Nanobody (VHH) against a bacterial acylphosphatase: notes on successive variants

Target, acylphosphatase from Bacteria: MPVASRRIVVSGFVQGVGFRAFVLREAQRLGVRGRVWNRPDGRVEAILEHEDAETLAALIQRIEAGPGRVDSVQVSEGAEHGFSDFQITTPQGQV
Starting nanobody: QVQLQESGGGLVQAGGSLRLSCAASGRTFINILMGWFRQAPGKEREFVAAVSQSGRITYNADSVKGRFTISRDNAKNTVSLQMNSLKPEDTAVYYCAASRRADYRLEYYDYWGQGTQVTVSS

Modelled complex:
Amino acid sequence: MPVASRRIVVSGFVQGVGFRAFVLREAQRLGVRGRVWNRPDGRVEAILEHEDAETLAALIQRIEAGPGRVDSVQVSEGAEHGFSDFQITTPQGQV
Amino acid sequence: QVQLQESGGGLVQAGGSLRLSCAASGRTFINILMGWFRQAPGKEREFVAAVSQSGRITYNADSVKGRFTISRDNAKNTVSLQMNSLKPEDTAVYYCAASRRADYRLEYYDYWGQGTQVTVSS
């Protein structure tokens, strides 16, 4: 089965409120691999990978309910990176 | 049963904007995603954008990311697609669609409108 990949950008009051830690916990619970990081513009960005696209959809819905105030979640298809775990990381200049 | 009716298509010059609207009626409470697909002559129907029932989760194809914005007004049962910075390659028939699944892939859309033509001249 090919790995489904999603890139998301979360807007709202989402930095400094435990949001990335929340995303990490929910991703681990659902077996989703990937990375999450703060953007300089105040948004949070993530790459999410899983074999089951429905699992990614479930995680995205959990992310919408995250701490702070989520105003929007923008989702696009991502490139497969082959992550073996989920980590909080710093912004990646060449991601 | 859900009925979908698109409007707002037309002819526009490259760099211009259009706003498409889709009125939904019937048992709209069962729709998890509503969205837009498009089909250019000689090509397969392709995904453009979709929006969740809450209106806060949006999906965009890479080809329109940053140019098209989808929105949903549940009080009016409408979904809109604001199309900015239009290019000739955006020329297509645009179809409104609704799915009972949280997945934007074409095979999960059960309900379709009849389409509205968008033509972008150079």
């Amino acid at each position: 089965m090919p790995v489904a990949s999603r890139r998301i950008v979360v807007s709202g009051f989402v930095q400094g409120v435990g949001f990335r830690a929340f995303v990490l916990r929910e991703a681990q619970r659902l077996g989703v691999r990937g990375r999450v990081w703060n953007r300089p513009d105040g948004r949070v960005e993530a790459i999410l990978e899983h074999e089951d696209a429905e699992t990614l959809a479930a995680l995205i819905q959990r992310i919408e309910a995250g701490p702070g105030r989520v105003d929007s979640v923008q989702v696009s298809e991502g490139a497969e990176h082959g992550f073996s775990d989920f980590q909080i990381t710093t912004p990646q200049g060449q991601v | 049963q859900v009925q979908l009716q698109e409007s707002g298509g037309g002819l526009v010059q490259a760099g211009g904007s259009l706003r498409l609207s889709c009125a939904a009626s019937g048992r709209t409470f069962i729709n998890i995603l509503m969205g837009w697909f498009r089909q250019a002559p000689g090509k397969e129907r392709e995904f453009v954008a979709a929006v969740s029932q809450s209106g806060r989760i949006t999906y965009n194809a890479d080809s329109v990311k940053g140019r098209f914005t989808i929105s949903r007004d549940n009080a009016k049962n409408t979904v809109s697609l604001q199309m900015n910075s239009l290019k000739p390659e955006d020329t297509a028939v645009y179809y409104c669609a609704a799915s009972r699944r949280a997945d934007y892939r074409l095979e999960y859309y059960d309900y379709w409108g009849q389409g509205t033509q968008v033509t972008v001249s150079s």
Every structure and every effect on binding described here was computed from modelled interfaces; nothing was measured at the bench. Residues are numbered sequentially along each chain as shown.

The predicted verdict on S54->I + Y104->F, made in the starting nanobody, was reduced binding. S54 lies in CDR2, where its side chain hydrogen-bonded to the target's E64; Y104 lies in CDR3, against the target's R6. In the variant, I54 had only marginal contact with E64, while F104 still covered R6 and also reached S76 and E77. An oily isoleucine is probably a poor partner for a charged glutamate, though the two changes were not separated. The starting design was kept.

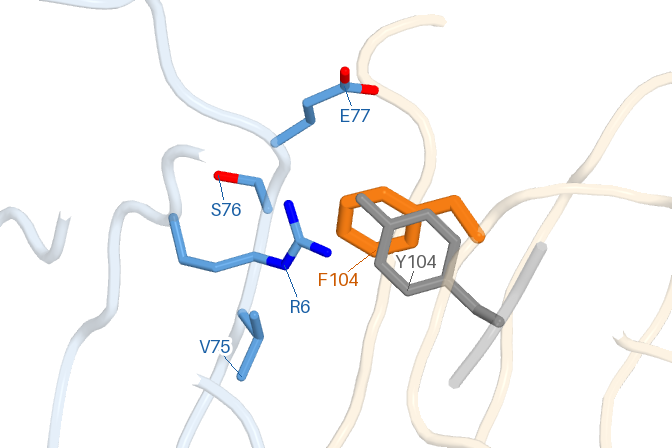
Close-up of Y104->F beside the target's R6, V75, S76 and E77, with the old side chain in gray, the new one in orange and the target's residues in blue. Only one of the repeated predictions is pictured each time, with dashes for its possible hydrogen bonds; only those that persist from model to model count as bonds in the text.

It was S54->G whose consequences for binding were modelled next: binding held at about the same level. This single change in CDR2 took away the serine side chain and with it the hydrogen bond to the target's E64, and G54 had no lasting contact of its own. Since the loss cost almost nothing in the prediction, that hydrogen bond probably contributes little by itself. The change was not carried forward, so S54 stayed.

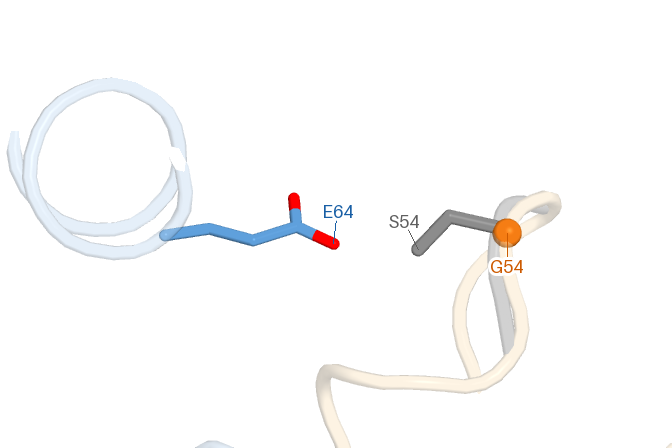
Close-up of S54->G beside the target's E64.

In silico, I57->L + Y59->F + R101->E should lower affinity for the target, and by a large margin. In the starting design, I57 in CDR2 sat among the target's I60, Q61, E64 and V73, its neighbor Y59 lay against V75, and R101 in CDR3 formed a salt bridge with E54. The model found no placement of the variant that it could trust, so its new contacts cannot be read. R101->E swaps a positive charge for a negative one opposite an acidic residue, which probably did not help, but the three changes came together and none can be singled out. The starting design remained the reference.

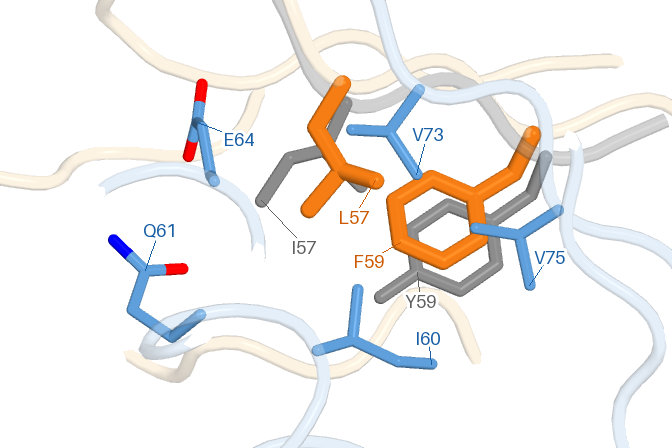
Close-up of I57->L and Y59->F beside the target's I60, Q61, E64, V73 and V75.

Our model suggests that T58->I enhances recognition of the target. Residue 58 is in CDR2, in a stretch whose backbone hydrogen-bonds to the target's strand at V73 and V75. Those backbone bonds were kept in the variant, and the new isoleucine side chain also rested against the target's Q74, which the threonine had not done. The gain probably comes from the larger, more hydrophobic side chain covering more of the strand. T58->I was carried forward, making this variant the best design so far.

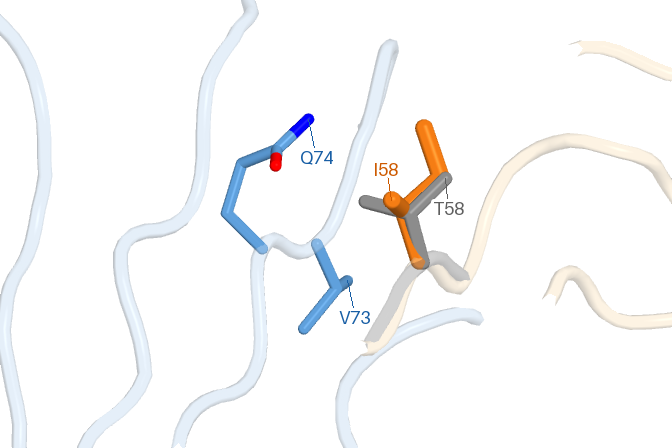
Close-up of T58->I beside the target's V73 and Q74.

Binding by the F29->Y + D103->E + E107->R variant was predicted to surpass that of the best design so far. F29, in CDR1, and E107, in CDR3, had no lasting contact with the target, and neither did their replacements. D103, also in CDR3, had been close to the target's E54, negative charge facing negative charge. E103 instead made light contact with the target's R6 and A53. Easing that repulsion is a plausible reason for the improvement, but the other two changes cannot be ruled out as contributors. Less favorably, the binder's R105 now sat near R6, two positive charges together. All three changes were carried forward.

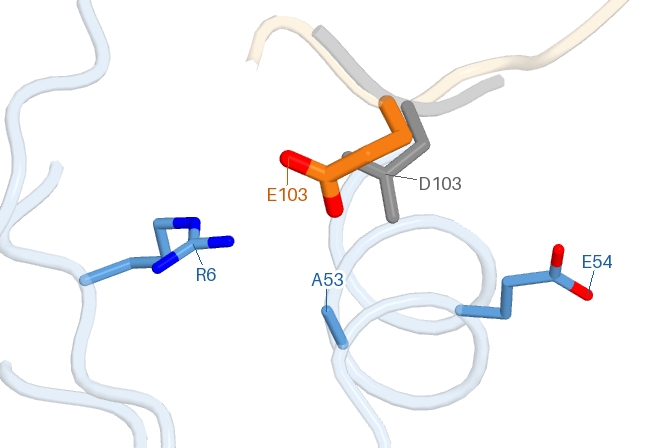
Close-up of D103->E beside the target's R6, A53 and E54.

The predicted verdict on R101->N was essentially unchanged binding. In the best design so far, R101 in CDR3 held a salt bridge with the target's E54. N101 is shorter and uncharged, and it only grazed that residue. Other binder residues moved in, however: Y108 came up against E54 and hydrogen-bonded to it, and E103 settled against A53. These new contacts may have made up for the lost salt bridge. With no clear gain, the change was set aside and R101 stayed.

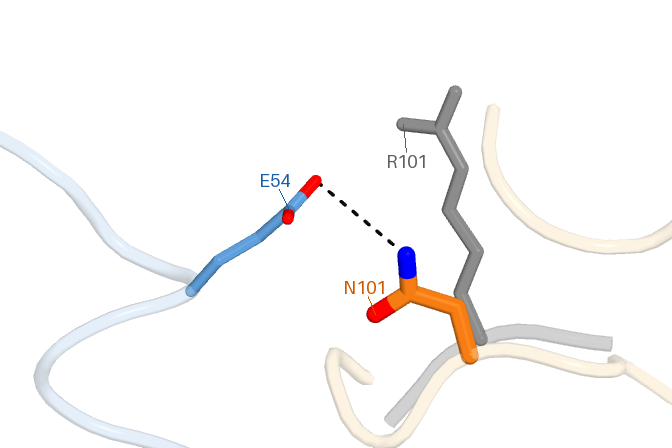
Close-up of R101->N beside the target's E54.

It was S54->D + E103->Q + Y104->W whose consequences for binding were modelled next: binding worsened greatly. S54 had hydrogen-bonded to the target's E64, E103 had lightly touched R6 and A53, and Y104 had lain against R6 while hydrogen-bonding to E77. In the variant, D54 put a negative charge next to E64, Q103 made only light contact with A53, E54 and A57, and W104 still covered R6 and E77. The binder's R56 and K65 even gained hydrogen bonds, to the backbone of V70 and to S76. The repulsion between D54 and E64 is a likely part of the loss, though the variant does not isolate it. None of the changes was kept.

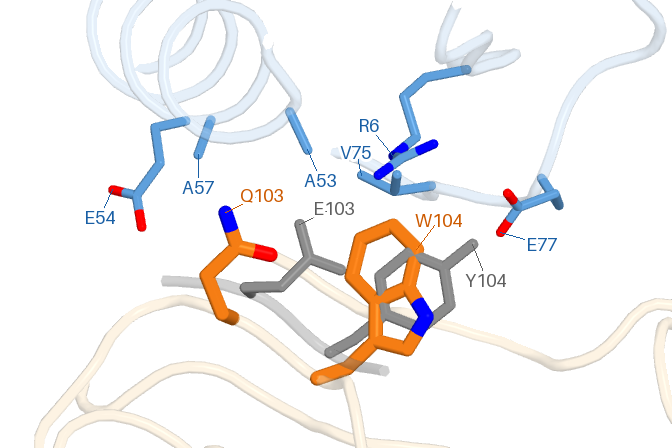
Close-up of Y104->W and E103->Q beside the target's R6, A53, E54, A57, V75 and E77.

In silico, I58->R + Y59->V + E103->Q should lower affinity for the target, again by a large margin. I58 and Y59 are the adjoining CDR2 residues that rested on the target's Q74 and V75, and E103 is the CDR3 residue near R6 and A53. The model did not settle on a dependable placement for this variant, so there are no new contacts to interpret. Y59->V removes an aromatic ring from above V75, and that loss of cover may have mattered, but the blame cannot be divided among the three changes. The best design so far was unchanged.

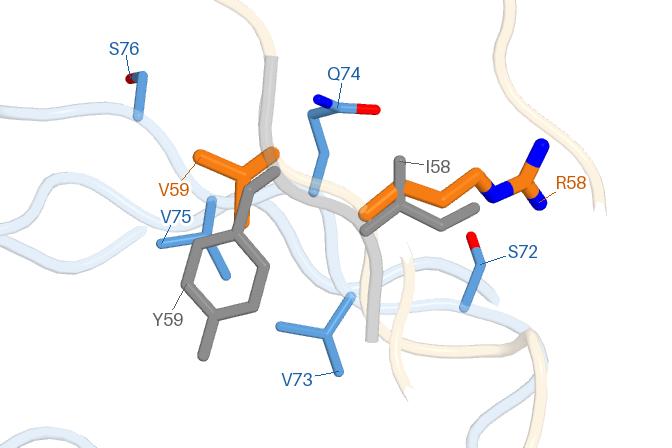
Close-up of I58->R and Y59->V beside the target's S72, V73, Q74, V75 and S76.

Our model suggests that Y59->N + R105->I strongly hinders recognition of the target. N59 still touched the target's V75, as the tyrosine had. In CDR3, I105 removed the positive charge next to R6 and lay against R6, S76 and E77. Elsewhere the interface shifted: the framework residue N60 lost its backbone hydrogen bond with V75, and Y104 left R6 for A57 and I60. The gained contacts would not by themselves suggest such a large drop. The lost backbone bond may be part of the answer, but the contacts do not fully explain the result. Both changes were dropped.

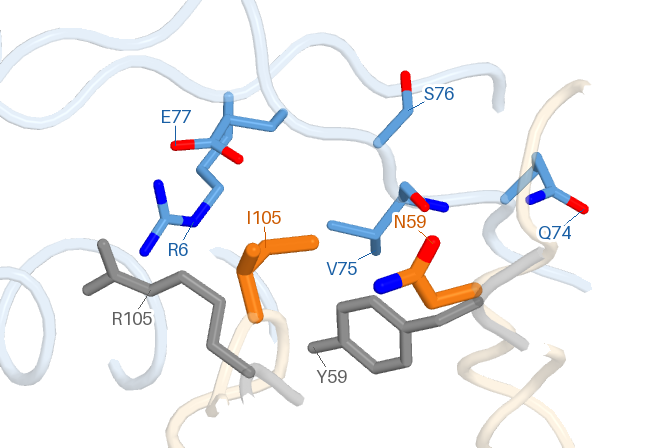
Close-up of R105->I and Y59->N beside the target's R6, Q74, V75, S76 and E77, with the old binder laid onto the new pose.

Binding by the R101->Y + E103->Y + Y104->F variant was predicted to trail far behind that of the best design so far. All three positions are in CDR3. Y101 had no lasting contact, so the salt bridge from R101 to the target's E54 was gone. Y103 took up E54 instead, hydrogen-bonding to it and lying against it and A57. F104 still covered R6 and E77 but, having no hydroxyl, could not keep the tyrosine's hydrogen bond to E77. The binder's R105 gained a salt bridge with E77. With polar contacts both lost and gained, the size of the drop is not explained by the contacts. The previous CDR3 was retained.

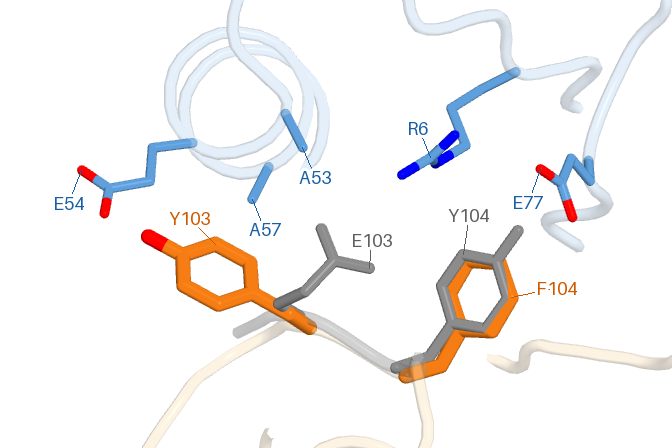
Close-up of E103->Y and Y104->F beside the target's R6, A53, E54, A57 and E77.

The predicted verdict on I58->R + Y59->R was greatly reduced binding. This variant put two positively charged side chains side by side in CDR2, in place of the isoleucine resting on the target's Q74 and the tyrosine resting on V75. No trustworthy placement came out of the model, so the fate of the neighboring backbone bonds is unknown. Long charged side chains are probably ill suited to the place where Y59 covers a valine, although the pair was tested only together. I58 and Y59 both stayed.

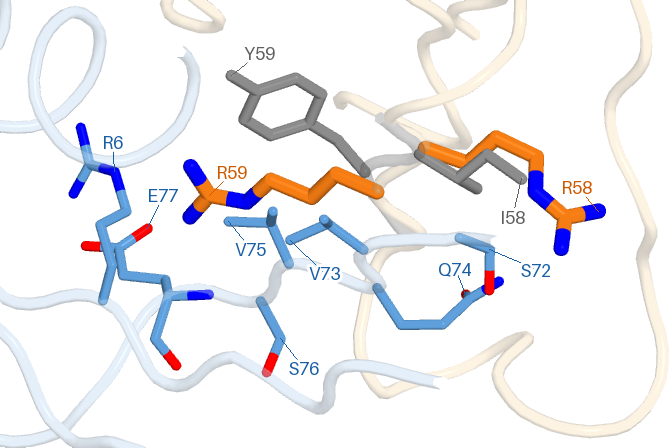
Close-up of I58->R and Y59->R beside the target's R6, S72, V73, Q74, V75, S76 and E77, with the variant laid onto the earlier design's pose.

It was S54->T + I57->K whose consequences for binding were modelled next: binding worsened greatly. Both residues are in CDR2. S54 hydrogen-bonded to the target's E64, and I57 sat against I60, Q61 and E64. The model could not place the variant with confidence. S54->T is a mild change that keeps the hydroxyl, whereas I57->K brings a charge to a spot partly lined by the hydrophobic I60, so the lysine is the likelier culprit, though this was not tested separately. Neither change was carried forward.

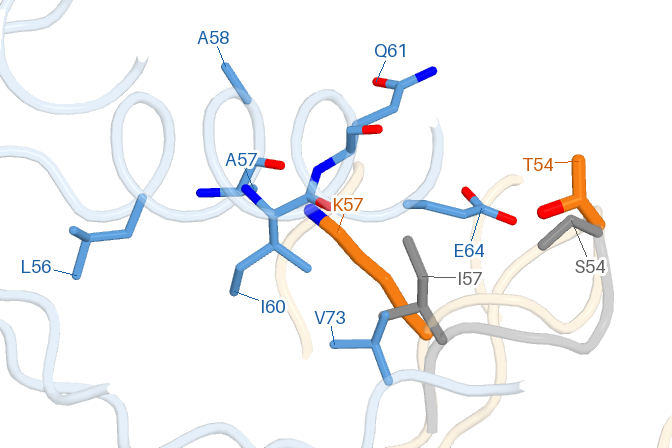
Close-up of I57->K and S54->T beside the target's L56, A57, A58, I60, Q61, E64 and V73, with the variant laid onto the earlier design's pose.

In silico, R101->Y + Y104->Q + R105->Y should lower affinity for the target by a large margin. In this CDR3 variant, Y101 again made no lasting contact, and the salt bridge with the target's E54 disappeared. Q104 only brushed A53, giving up both the contact with R6 and the hydrogen bond to E77 that Y104 had made. Y105 covered R6 in its place, and E103 moved against E54, acid beside acid. The loss of Y104's aromatic ring and its two partners is a reasonable suspect, but not an isolated one. The best design so far stood.

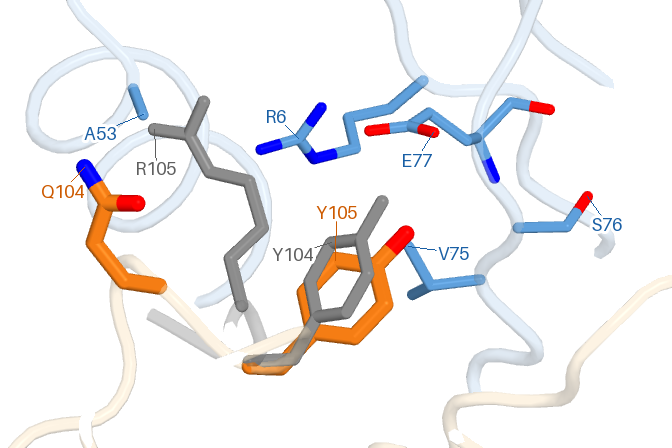
Close-up of R105->Y and Y104->Q beside the target's R6, A53, V75, S76 and E77.

Our model suggests that N31->L + I32->Y enhances recognition of the target. Both residues are in CDR1, which until then had made no lasting contact with the target. L31 still made none. Y32, however, lay against the target's Q61 and hydrogen-bonded to it. Tyrosine offers both a broad ring and a polar hydroxyl, which suits a glutamine, so Y32 probably accounts for much of the gain, though L31 was never tested apart from it. Both changes were carried forward into a new best design so far.

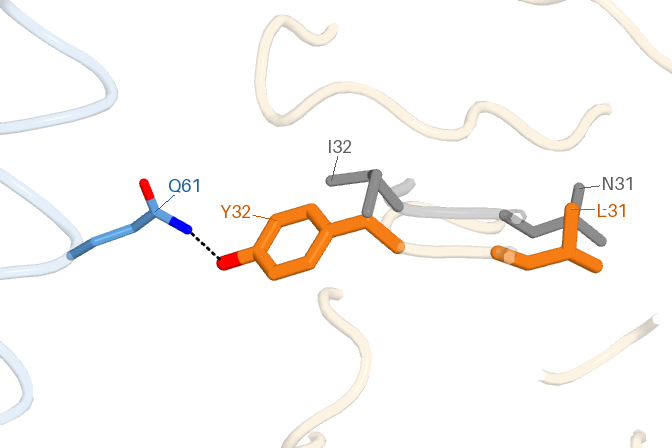
Close-up of I32->Y and N31->L beside the target's Q61.

Binding by the Y59->G variant was predicted to trail far behind that of the best design so far. This was a single change in CDR2, so the loss belongs to this position alone. Y59 had rested against the target's V75, and glycine has no side chain with which to do the same. The model no longer found a placement it could trust. The likely reason is the loss of the aromatic side chain's cover over the valine. Y59 was retained.

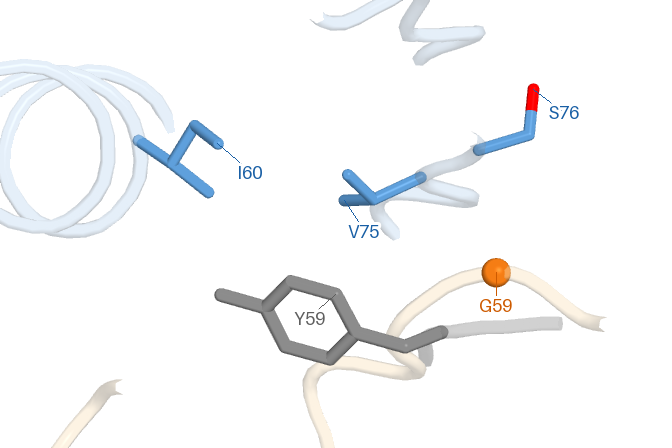
Close-up of Y59->G beside the target's I60, V75 and S76, with the variant laid onto the earlier design's pose.

The predicted verdict on R56->G was reduced binding. R56, in CDR2, had formed a salt bridge with the target's E64, lain against E64 and D71, and hydrogen-bonded through its backbone to V73. G56 kept the backbone bond and lost everything made by the side chain. As this was a single change, the drop can be assigned to the arginine side chain, most likely to its positive charge between two acidic residues. R56 stayed.

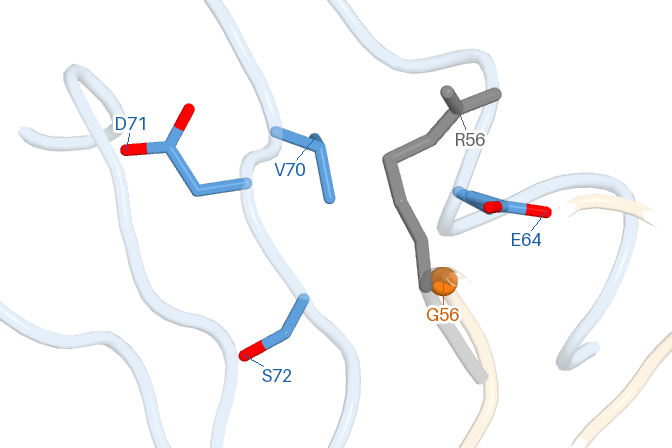
Close-up of R56->G beside the target's E64, V70, D71 and S72.

It was I57->V + Y104->K whose consequences for binding were modelled next: binding worsened greatly. In CDR2, the smaller V57 kept its contacts with the target's I60, E64 and V73 but no longer reached Q61. In CDR3, K104 formed a salt bridge with E77 but gave up the contact with R6 that Y104 had made. The framework residue N60 also lost its hydrogen bond to Q74. The new salt bridge evidently did not compensate in the model, perhaps because lysine cannot replace the tyrosine's aromatic cover. The two changes were not separated, and both were set aside.

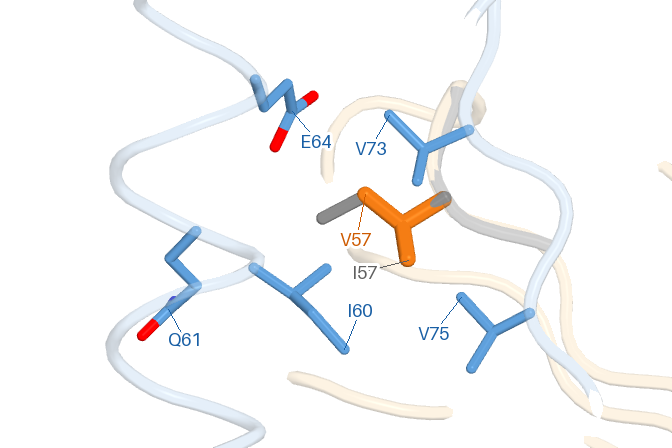
Close-up of I57->V beside the target's I60, Q61, E64, V73 and V75.

In silico, I57->H + Y59->I should lower affinity for the target by a large margin. These CDR2 changes put a more polar ring where I57 had sat among the target's I60, Q61, E64 and V73, and a branched hydrophobic chain where Y59 had rested on V75. No dependable placement emerged, so nothing can be said about new contacts. Y59->I keeps the position hydrophobic but loses the aromatic ring, which may be part of the problem. The best design so far did not change.

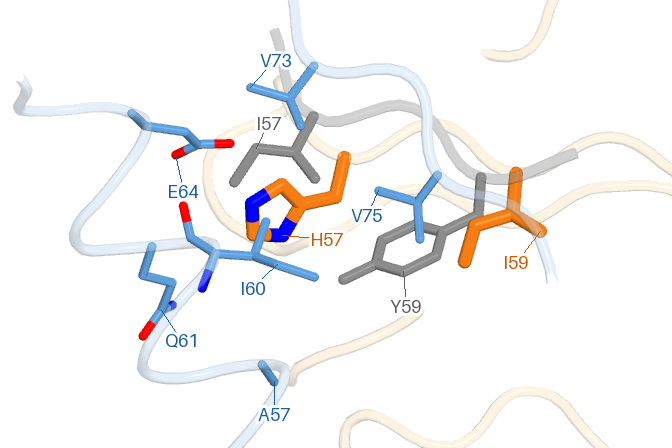
Close-up of I57->H and Y59->I beside the target's A57, I60, Q61, E64, V73 and V75.

Our model suggests that I58->L + Y59->L + Y108->L strongly hinders recognition of the target. I58 had rested on the target's Q74 and Y59 on V75, both in CDR2, while Y108 in CDR3 only skimmed E54. Once more the model gave no placement worth trusting. Two tyrosines were lost at once, and Y59 is the more likely source of the damage given its closer contact with the target, but the variant cannot prove it. All three changes were dropped.

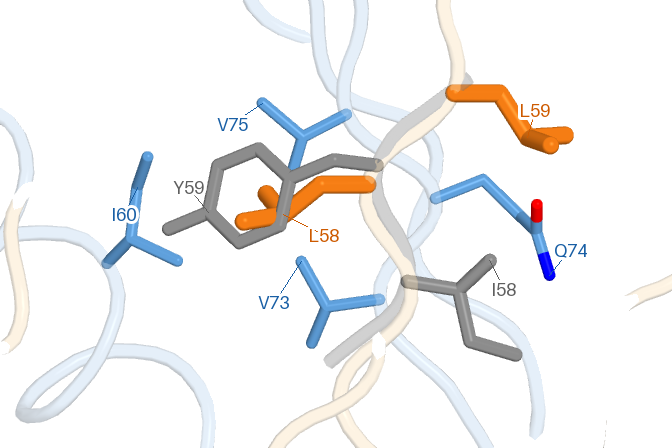
Close-up of I58->L and Y59->L beside the target's I60, V73, Q74 and V75, with the variant laid onto the earlier design's pose.

The overall best is therefore the design carrying T58->I, F29->Y + D103->E + E107->R, and N31->L + I32->Y. It is predicted to bind far better than the starting nanobody, and its modelled interface is a confident one. In it, E103 forms a salt bridge with the target's R6.
Final nanobody: QVQLQESGGGLVQAGGSLRLSCAASGRTYILYLMGWFRQAPGKEREFVAAVSQSGRIIYNADSVKGRFTISRDNAKNTVSLQMNSLKPEDTAVYYCAASRRAEYRLRYYDYWGQGTQVTVSS

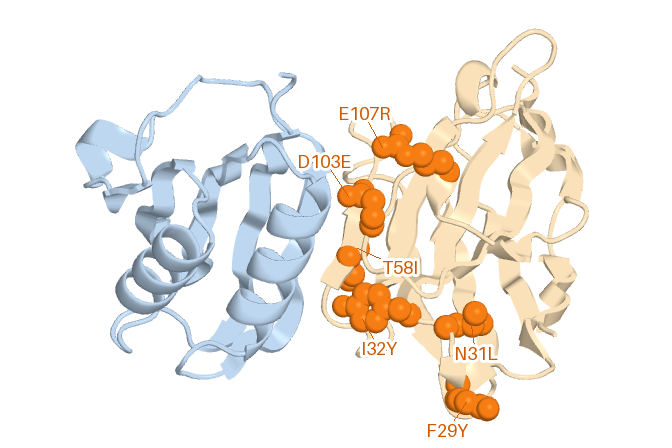
The whole final complex, with the target in pale blue, the binder in pale orange and the side chains that differ from the start shown as orange spheres.

What this target wants from a binder, as far as the predictions go, is a CDR2 that runs along its strand at V73 to V75 and also reaches the helix bearing I60, Q61 and E64. The backbone of binder residues 56, 58 and 60 bonds to that strand, and the side chains fill in around it. The predictions favor tyrosine at 59, over V75: glycine alone was far worse, and F, V, N, R, I and L all appeared in variants that fell far behind, though always alongside other changes. They favor isoleucine at 57, since L, K, V and H also came only in much weaker combinations. At 58, isoleucine beat threonine in a clean comparison; arginine and leucine were tried only together with changes at Y59, so they remain unjudged. At 56, a positively charged arginine is favored beside E64 and D71.

Position 54 is more tolerant, since glycine did about as well as serine, but an acidic residue facing E64 is best avoided. In CDR1, a tyrosine at 32 is favored for reaching Q61, with the caveat that it arrived together with L31.

CDR3 needs more caution. Y104 looks worth keeping for its contacts with R6 and E77, as every variant that replaced it was weaker, but none changed it alone. Glutamate at 103 looks suited to R6, though it too arrived in company. R101 can apparently give way to asparagine, so its salt bridge with E54 does not seem essential. R105 sits uncomfortably close to R6, yet the variants that replaced it, with isoleucine or tyrosine, were much weaker and carried other changes as well, so the best residue there is still open.